Scientist: The target is a VapC-family toxin of a type II toxin-antitoxin system, from Methanosarcinales.
Target sequence: MILLDNTALSAFAHIDRLDIPSKLFGETFISESVYYEGILKAKKSERVDRIINCIKEGLIKITAHITL
Starting VH and VL: VH: QVQLLQGGAGLLKPSETLSLTCAVYGGDLLFSLLSWIRQPPGKGLEWIGEISEFGFTAYNPSLESRISISVDTSKNQVFLRVRFVTAADTAVYFCSGYYSDDDSPKLNQIWGQGTMVTVSS VL: DIVMTQSPLSLPVTPGEPASISCRSSQSLLDEYGENELVWYLQKPGQAPHLLIYLASNLDSGVPGRFSGSGSGTDFTLKISRVEVEDVGVYYCMQSLQDPDTFGQGTKLEIK

The predicted pose of the binder on its target:
């Protein structure tokens, strides 16, 4: 289990390599606050499209908790 | 097809609380950020604030002390409250959001039709 | 707050002629990824605004190809290559780089 912060999420999305965290670390999560900060506040962009696609495909999951 | 259906309205007296609703129809709140924007008659647009489905908010500092935005995800509804209204709060109030279709990552923006609010003097 | 300034505020045009609307921001709208956080809206008479252009130059789905956006940093332009009667309304630019989101004053495009 790995939890991405907004900086890491955005960086992988920017270079179009959101596949890397799951390949290296297994199940990949973002918090509800990173979801708000990294996706919703960023609004429309190619970077956001990539993140949304990964969430819909199950490569990235949203969690309310950092632990467990 | 997602739609935003606005509720609440009317004529308010000074110092009353404005309460508006924005209902999301034909979709879920997931991947949505709902914003409130107002427009005084014959004037431009002013951003009031926004809320995510998980309750994260941001407010225009000019209004922050008087407003609250909340969400009820079980009803797919977002609420705006503006306390202690004055004639300066007379405006059409819009809700607006971003949504993605089930088979596309691309966000689409949609607006409600607006709710006219008049504060008597 | 980032101040957005539009010109002209009133734009009478003859159908078939081009139109151009300027939007300037009080500070750069470039984000850390090199994207300009600038949006163009059209509000047709009696309607809510609707999105035309995002990130300064990308047309939203369903927006006619006669619309284009350009510019970077603090200076942005919306162009209509040939105005049609259905293009009448008020055009707004908006920045979304930082809270609060702020709009230009609007440019009323009307048929003369």
All the binding described here, structures and outcomes alike, is computed, not measured.

Numbering simply counts along each chain. The first mutant is VH Phe31Trp + VH Ser100Lys + VH Asp101Leu + VL Asp99Tyr. In CDR-H1, Phe31 lies against target Tyr35, Ile52, Ile55 and Lys56, and its backbone hydrogen-bonds to Tyr35. In CDR-H3, Ser100 and the backbone of Asp101 each hydrogen-bond to Lys56. In CDR-L3, Asp99 forms a salt bridge with Lys41. What happens?

Colleague: Predicted affinity falls, so the starting design stays the running best. Trp31 keeps only glancing contact with target Tyr35 and Leu40, and Leu101 has no lasting contact. Lys100 reaches Ile52, Lys56 and Asn53, while VL Tyr99 touches Lys41 without a salt bridge. One likely factor is the new positive charge of Lys100 beside target Lys56, though four mutations arrive together.

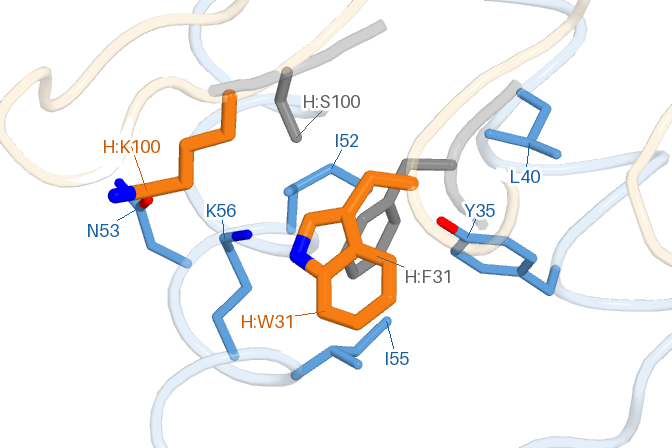
VH Phe31Trp and Ser100Lys near target Tyr35, Leu40, Ile52, Asn53, Ile55 and Lys56, with the old side chains gray, the new ones orange and the target's residues blue. In every panel, a dashed line is a polar contact in that particular model; a bond that most other predictions lack is treated as absent in the text.

Scientist: Next is VH Leu34Trp + VL Tyr33Gln. Leu34, in CDR-H1, has no lasting contact with the target. Tyr33, in CDR-L1, hydrogen-bonds to target Ser10 and lies against Ser10, His14 and Arg47.

Colleague: This mutant becomes the running best, as predicted affinity rises. Trp34 still has no direct contact, and Gln33 keeps only Arg47. Elsewhere, VH Glu53 now hydrogen-bonds to target Tyr35 and rests against it. That may help, but the contacts at the two mutated positions don't explain the gain.

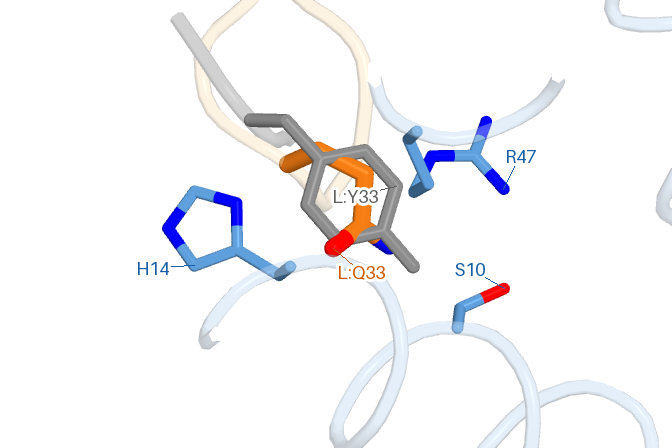
VL Tyr33Gln near target Ser10, His14 and Arg47.

Scientist: On that design, take VH Leu107Trp + VL Leu55Tyr. In CDR-H3, Leu107 sits against target Lys43, Val48 and Ile52, with a backbone hydrogen bond to Lys44. In CDR-L2, Leu55 touches Ser45.

Colleague: Here predicted affinity falls, and the running best is unchanged. Trp107 actually gains contacts: it adds Leu40 and Lys44, plus hydrogen bonds to the Lys43 backbone and, from its own backbone, to Asp49. Tyr55 still touches Ser45. But VH Phe31 loses its backbone hydrogen bond to Tyr35, Glu53 no longer rests against Tyr35, and Pro105 leaves Asp49. Perhaps the bulk of tryptophan disturbs its surroundings.

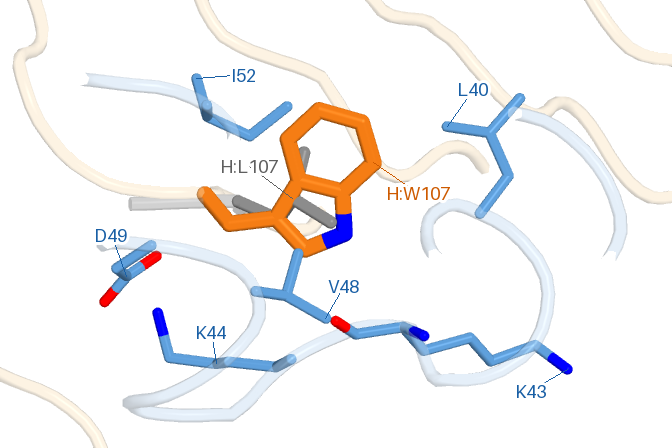
VH Leu107Trp near target Leu40, Lys43, Lys44, Val48, Asp49 and Ile52.

Scientist: What of VH Lys106Ser + VL Tyr54Gln? Lys106, in CDR-H3, forms a salt bridge with target Asp49. Tyr54, a VL framework residue, lies against Lys44.

Colleague: The running best stands, because predicted affinity falls. Ser106 keeps a hydrogen bond to Asp49 but has no charge to pair with it, which is a plausible cost. Gln54 still touches Lys44. The salt bridge between VL Asp101 and target Lys43 also disappears, so the loss can't be pinned on one mutation.

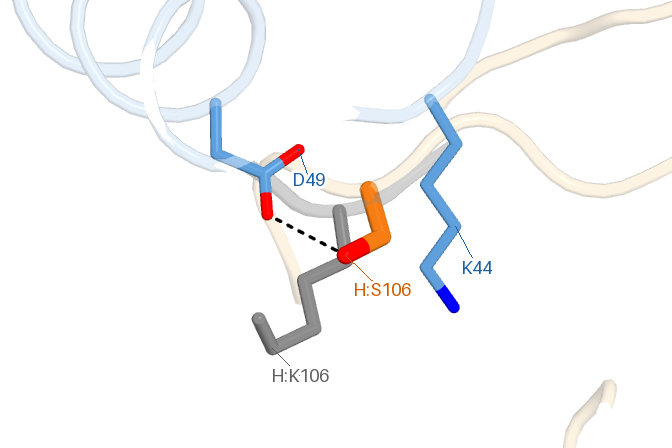
VH Lys106Ser near target Lys44 and Asp49.

Scientist: Now VH Pro105Leu + VL Tyr54Ile. Pro105, in CDR-H3, rests against target Asp49, Ile52 and Asn53; VL Tyr54 again starts against Lys44.

Colleague: Predicted affinity falls sharply, and the running best stays put. Leu105 is left with slight contact to Asp49, Asn53 and Lys56, while Ile54 keeps Lys44. Next door, VH Lys106 loses its salt bridge with Asp49. Losing that charge pair may account for part of the drop, but the two mutations aren't separated.

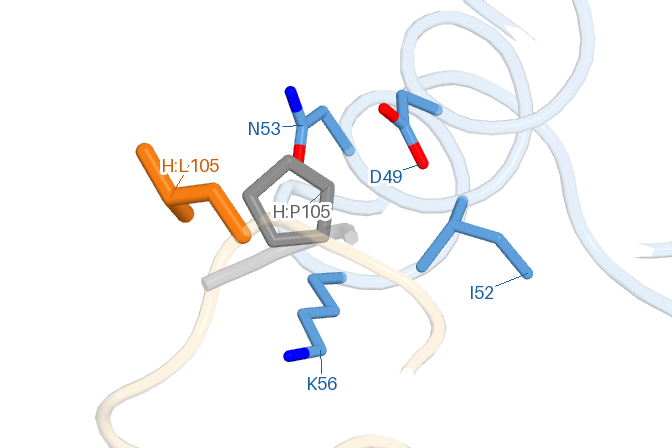
VH Pro105Leu near target Asp49, Ile52, Asn53 and Lys56.

Scientist: The next mutant is VH Phe31Tyr + VH Glu53Asp + VH Phe56Gln + VL Asp101Glu. Phe31 has the same contacts as at the start. In CDR-H2, Glu53 hydrogen-bonds to target Tyr35 and lies against it, and Phe56 covers Glu32, Ser33 and Tyr36. In CDR-L3, Asp101 pairs with Lys43.

Colleague: With these four, predicted affinity rises, and the mutant is the new running best. Tyr31 still rests against Tyr35, Ile55 and Lys56, though it gives up Ile52 and the backbone hydrogen bond. Asp53 and Glu101 preserve the contacts of the residues they replace. Gln56 keeps Tyr36 and adds a side-chain hydrogen bond to the Glu32 backbone. That polar contact, which phenylalanine's side chain can't make, may contribute.

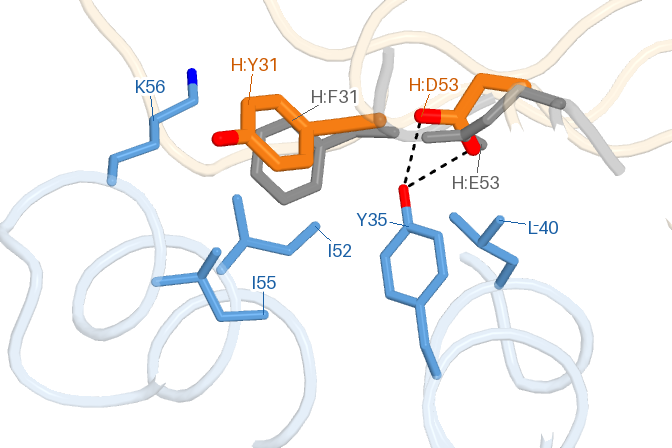
VH Phe31Tyr and Glu53Asp near target Tyr35, Leu40, Ile52, Ile55 and Lys56.

Scientist: From there, consider VH Tyr31Arg + VH Ser52Thr + VH Thr57Leu + VL Tyr54Phe. Tyr31 lies against target Tyr35, Ile55 and Lys56. Ser52, in CDR-H2, touches Tyr36; Thr57, also in CDR-H2, just grazes it. VL Tyr54 covers Lys44.

Colleague: The running best holds its place; predicted affinity falls. Arg31 touches Tyr35 and Ile62 and forms a backbone hydrogen bond to Tyr35, but it leaves Ile55 and Lys56. Thr52, Leu57 and Phe54 keep the old contacts at their positions. VH Asp53 loses both its hydrogen bond to Tyr35 and its contact there. A positive charge at position 31 probably suits the neighborhood of target Lys56 poorly.

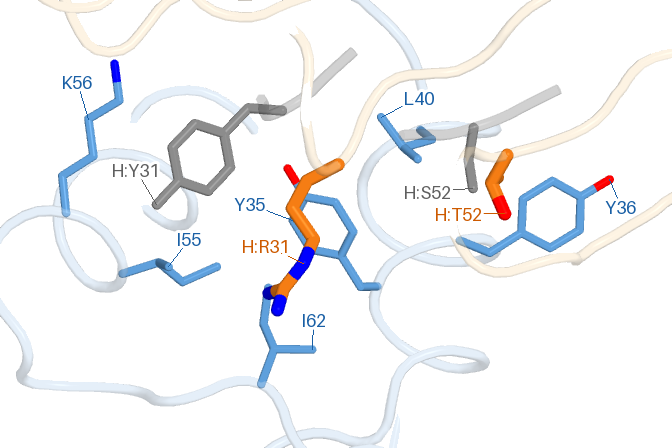
VH Tyr31Arg and Ser52Thr near target Tyr35, Tyr36, Leu40, Ile55, Lys56 and Ile62.

Scientist: And VH Tyr31Ala + VH Tyr98Leu? Tyr31 has the contacts just described, and Tyr98, in CDR-H3, lies against target Lys43 and Lys44.

Colleague: Predicted affinity barely moves, so this mutant isn't carried forward. Ala31 touches only Tyr35, while Leu98 still covers both lysines. VH Ser100 and the backbone of Asp101 lose their hydrogen bonds to Lys56, but Leu30 now touches Lys56 and Glu50 forms a salt bridge with Lys43. Those gains may offset the losses.

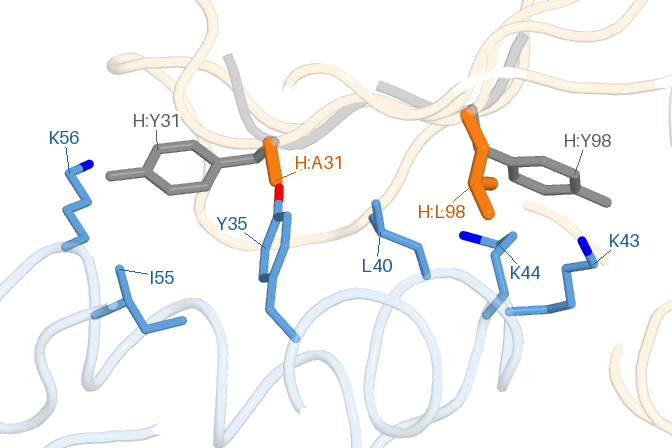
VH Tyr31Ala and Tyr98Leu near target Tyr35, Leu40, Lys43, Lys44, Ile55 and Lys56.

Scientist: Then VH Asp53Ala + VH Gln56Arg + VH Leu107Ala + VL Glu101Asp. Asp53 hydrogen-bonds to target Tyr35, and Gln56 to the Glu32 backbone while resting on Tyr36. Leu107 sits against Lys43, Val48 and Ile52 with a backbone hydrogen bond to Lys44. VL Glu101 pairs with Lys43.

Colleague: A sharp change: predicted affinity falls a long way, leaving the running best as it was. Ala53 has no lasting contact. Arg56 touches Ser33 and Tyr36 but loses the hydrogen bond to Glu32. Ala107 retains only backbone hydrogen bonds, to Lys44 and Asp49. VL Asp101 keeps its salt bridge. Alanine is probably too small to replace the lost contacts at 53 and 107, though the shares of blame are unknown.

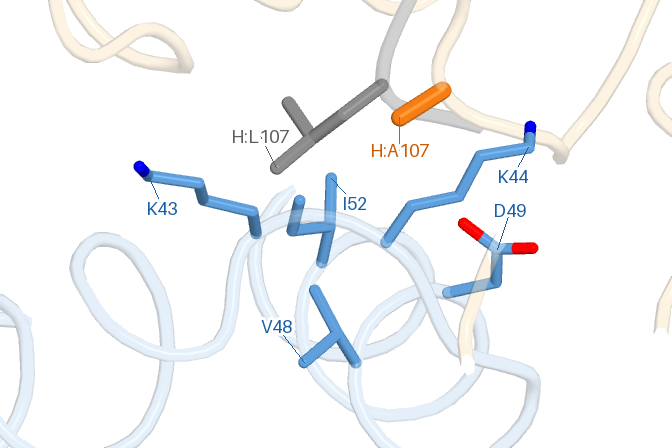
VH Leu107Ala near target Lys43, Lys44, Val48, Asp49 and Ile52.

Scientist: Next, VH Asn108Gly + VL Asp31Asn + VL Glu37Gln + VL Asp60Tyr. Asn108, in CDR-H3, only brushes target Lys44. In CDR-L1, Asp31 has no lasting contact and Glu37 skims Ala42. Asp60, in CDR-L2, forms a salt bridge with Lys44.

Colleague: Predicted affinity rises, making this the running best. Gly108 makes no lasting contact, and Asn31 just meets Arg47. Gln37 settles against Ala42, with a side-chain hydrogen bond to its backbone. Tyr60 trades the salt bridge for contact with Lys44. VH Glu50 also gains a salt bridge with Lys43, although the backbones of VH Asp101 and Ser104 lose hydrogen bonds to Lys56. Gln37's new polar contact is a reasonable contributor, but nothing isolates it.

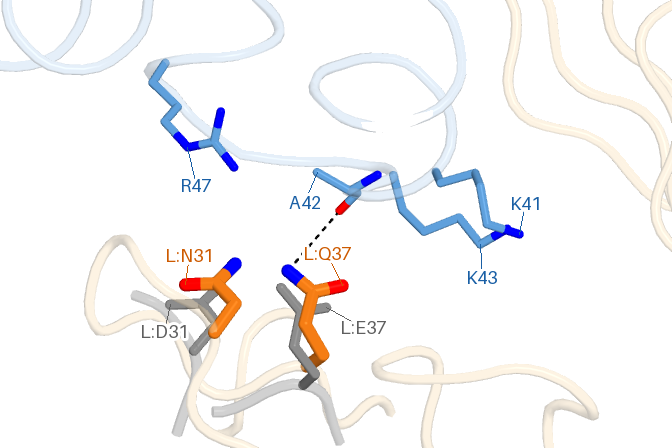
VL Glu37Gln and Asp31Asn near target Lys41, Ala42, Lys43 and Arg47.

Scientist: On this design, try VH Ser32Ile + VH Leu33Ile + VH Pro105Gly + VL Asp99Glu. In CDR-H1, Ser32 grazes target Tyr35 and Leu40, while Leu33 lies against Tyr36, Leu40 and Lys43. Pro105 now makes a backbone hydrogen bond to Asn53, and VL Asp99 pairs with Lys41.

Colleague: This one isn't kept: predicted affinity falls. Ile32 gains Leu40 and Ile52, but Ile33 keeps only Leu40. Gly105 preserves the backbone hydrogen bond, and Glu99 the salt bridge. Farther off, VH Tyr31 leaves Tyr35, VH Glu50 loses its salt bridge with Lys41, and VL Gln37 loses its hydrogen bond to Ala42. The lost charge pair at Glu50 may be part of the cost.

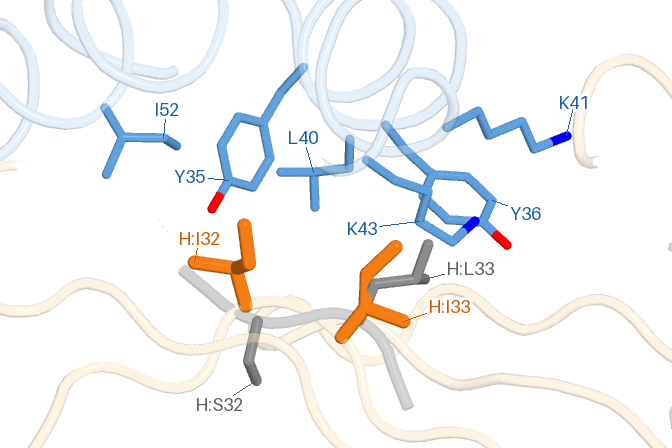
VH Leu33Ile and Ser32Ile near target Tyr35, Tyr36, Leu40, Lys41, Lys43 and Ile52.

Scientist: How about VH Asp102Pro + VH Pro105Asp? Asp102, in CDR-H3, forms a salt bridge with target Lys56; Pro105 has its backbone hydrogen bond to Asn53.

Colleague: Predicted affinity is essentially unchanged, and the running best remains. Pro102 has no lasting contact, whereas Asp105 keeps the backbone hydrogen bond. The contacts don't explain why losing a salt bridge costs so little here.

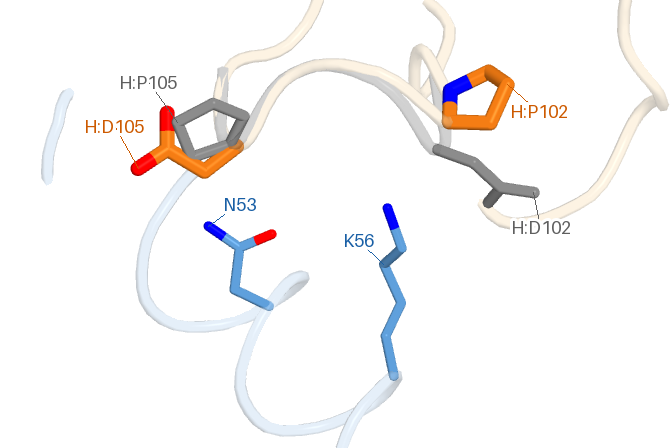
VH Pro105Asp and Asp102Pro near target Asn53 and Lys56.

Scientist: Now VH Ser100Arg + VH Asp102Asn. Ser100 hydrogen-bonds to target Lys56, and Asp102 forms its salt bridge with the same lysine.

Colleague: Again the running best survives, with predicted affinity falling for the mutant. Arg100 lies against Ile52 and Lys56 and hydrogen-bonds to Asn53, but Asn102 hardly meets Lys56. VL Gln37 also loses Ala42. The likely problem is charge: the pair adds a positive side chain near Lys56 and removes a negative one.

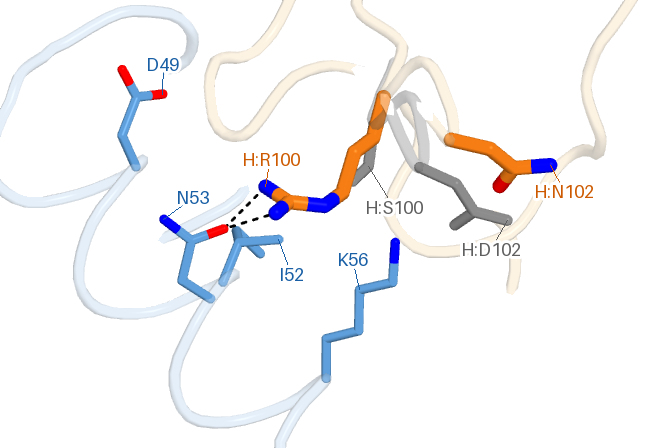
VH Ser100Arg and Asp102Asn near target Asp49, Ile52, Asn53 and Lys56.

Scientist: What does VH Leu33Val + VH Phe54Asn do? Leu33 covers target Tyr36, Leu40 and Lys43. Phe54, in CDR-H2, rests against Glu32, Tyr35 and Ile62.

Colleague: It lowers predicted affinity, so the running best stays. Val33 retains only Leu40, and Asn54 has no lasting contact. VH Tyr31 also leaves Tyr35, and Glu50 loses its hydrogen bond to Tyr36. Smaller or more polar side chains probably can't replace the greasy contact lost here.

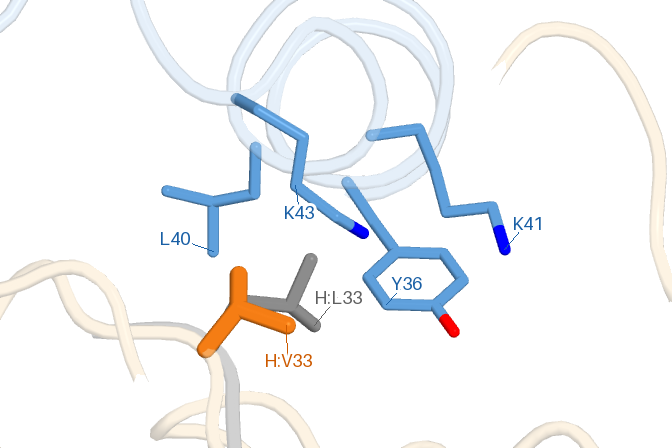
VH Leu33Val near target Tyr36, Leu40, Lys41 and Lys43.

Scientist: Next comes VH Leu107Ser + VL Gln33Tyr. In the running best, Leu107 is listed only with backbone hydrogen bonds to target Lys44 and Asp49. Gln33 hydrogen-bonds to Arg47 and lies against Ser10 and Arg47.

Colleague: Predicted affinity falls, and the mutant is set aside. Ser107 keeps the backbone hydrogen bonds and adds side-chain ones to the same two residues. Tyr33 touches Ser10 and Arg47 and hydrogen-bonds to Asn6. Yet VH Asp102 loses its salt bridge with Lys56, VH Lys106 leaves Asp49, and VL Glu35 leaves Arg47. Those losses may outweigh the local gains.

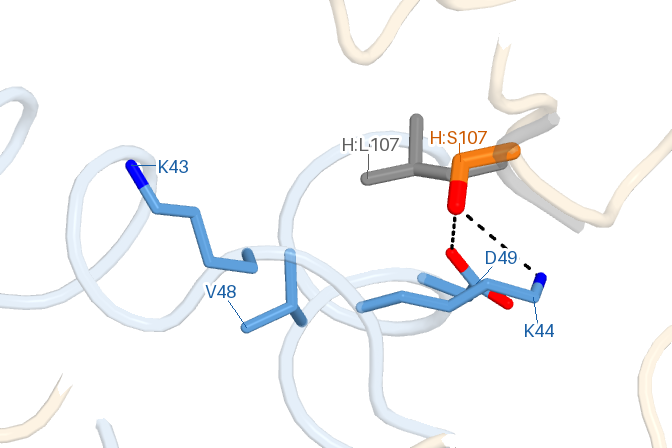
VH Leu107Ser near target Lys43, Lys44, Val48 and Asp49.

Scientist: And VH Leu33Ile + VH Ser52Thr + VH Tyr98Phe + VL Gln33Glu? Leu33 and Gln33 start with the contacts already given, Ser52 touches target Tyr36, and Tyr98 covers Lys43 and Lys44.

Colleague: There is no real shift in predicted affinity, so the running best is retained. Ile33 keeps Tyr36 and Leu40 but not Lys43; Thr52 adds Leu40. Phe98 covers the same lysines, suggesting that tyrosine's hydroxyl matters little there. Glu33 hydrogen-bonds to Ser10 and touches Arg47. VL Glu101 gains a salt bridge with Lys41, while VL Gln37 loses its hydrogen bond to Ala42.

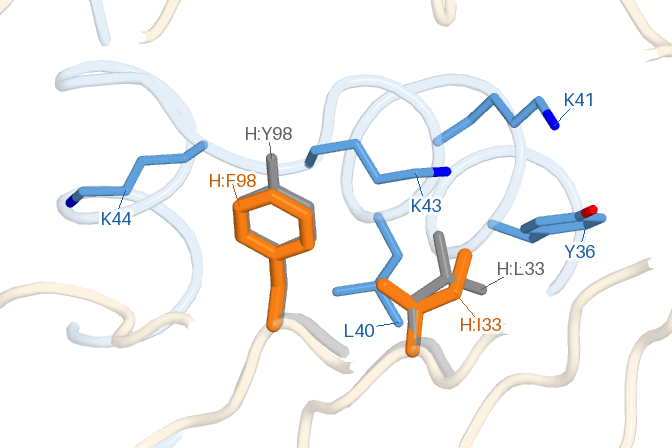
VH Leu33Ile and Tyr98Phe near target Tyr36, Leu40, Lys41, Lys43 and Lys44.

Scientist: Which design is best overall, then?

Colleague: The one carrying VH Asn108Gly + VL Asp31Asn + VL Glu37Gln + VL Asp60Tyr on top of the earlier gains. Its predicted affinity is far above the starting design's.
Final VH and VL: VH: QVQLLQGGAGLLKPSETLSLTCAVYGGDLLYSLWSWIRQPPGKGLEWIGEISDFGQTAYNPSLESRISISVDTSKNQVFLRVRFVTAADTAVYFCSGYYSDDDSPKLGQIWGQGTMVTVSS VL: DIVMTQSPLSLPVTPGEPASISCRSSQSLLNEQGENQLVWYLQKPGQAPHLLIYLASNLYSGVPGRFSGSGSGTDFTLKISRVEVEDVGVYYCMQSLQDPETFGQGTKLEIK

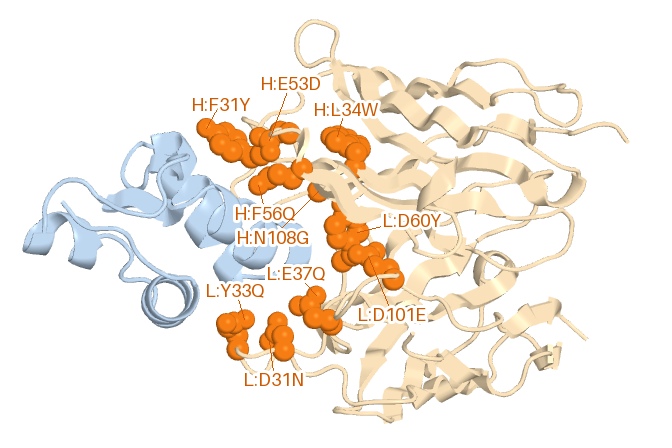
The whole final complex, with the target pale blue, the binder pale orange and the side chains that differ from the start shown as orange spheres.

Scientist: What does this target want from a binder?

Colleague: The predictions favor a greasy and aromatic VH surface ringed by well-placed charges. At VH 33 and 54, leucine and phenylalanine meet target Tyr35, Tyr36, Leu40 and Ile62. Isoleucine at 33 is tolerated in one mutant but not another. Tyrosine suits VH 31, where alanine is roughly neutral alongside Tyr98Leu, and tryptophan and arginine appear only in falling mutants. VH 98 accepts tyrosine, leucine or phenylalanine against Lys43 and Lys44.

For polar contacts, they favor aspartate at VH 53 for Tyr35, glutamine at VH 56 for the Glu32 backbone, and lysine at VH 106 for Asp49. Acids at VL 99 and 101 answer Lys41 and Lys43, with aspartate the safer choice at 99. On VL, glutamine at 33 and 37 and tyrosine at 60 belong to rising mutants, as group results.

The cautions are to avoid lysine or arginine at VH 100, near Lys56, and to keep leucine at VH 107, where tryptophan, alanine and serine all accompany falls. Proline at VH 105 is safer than leucine or glycine, though aspartate is neutral alongside Asp102Pro. VL Tyr54 is also best left alone: each replacement accompanies a fall, though never by itself. Most of these mutations came in groups, so they are leanings, not proven rules.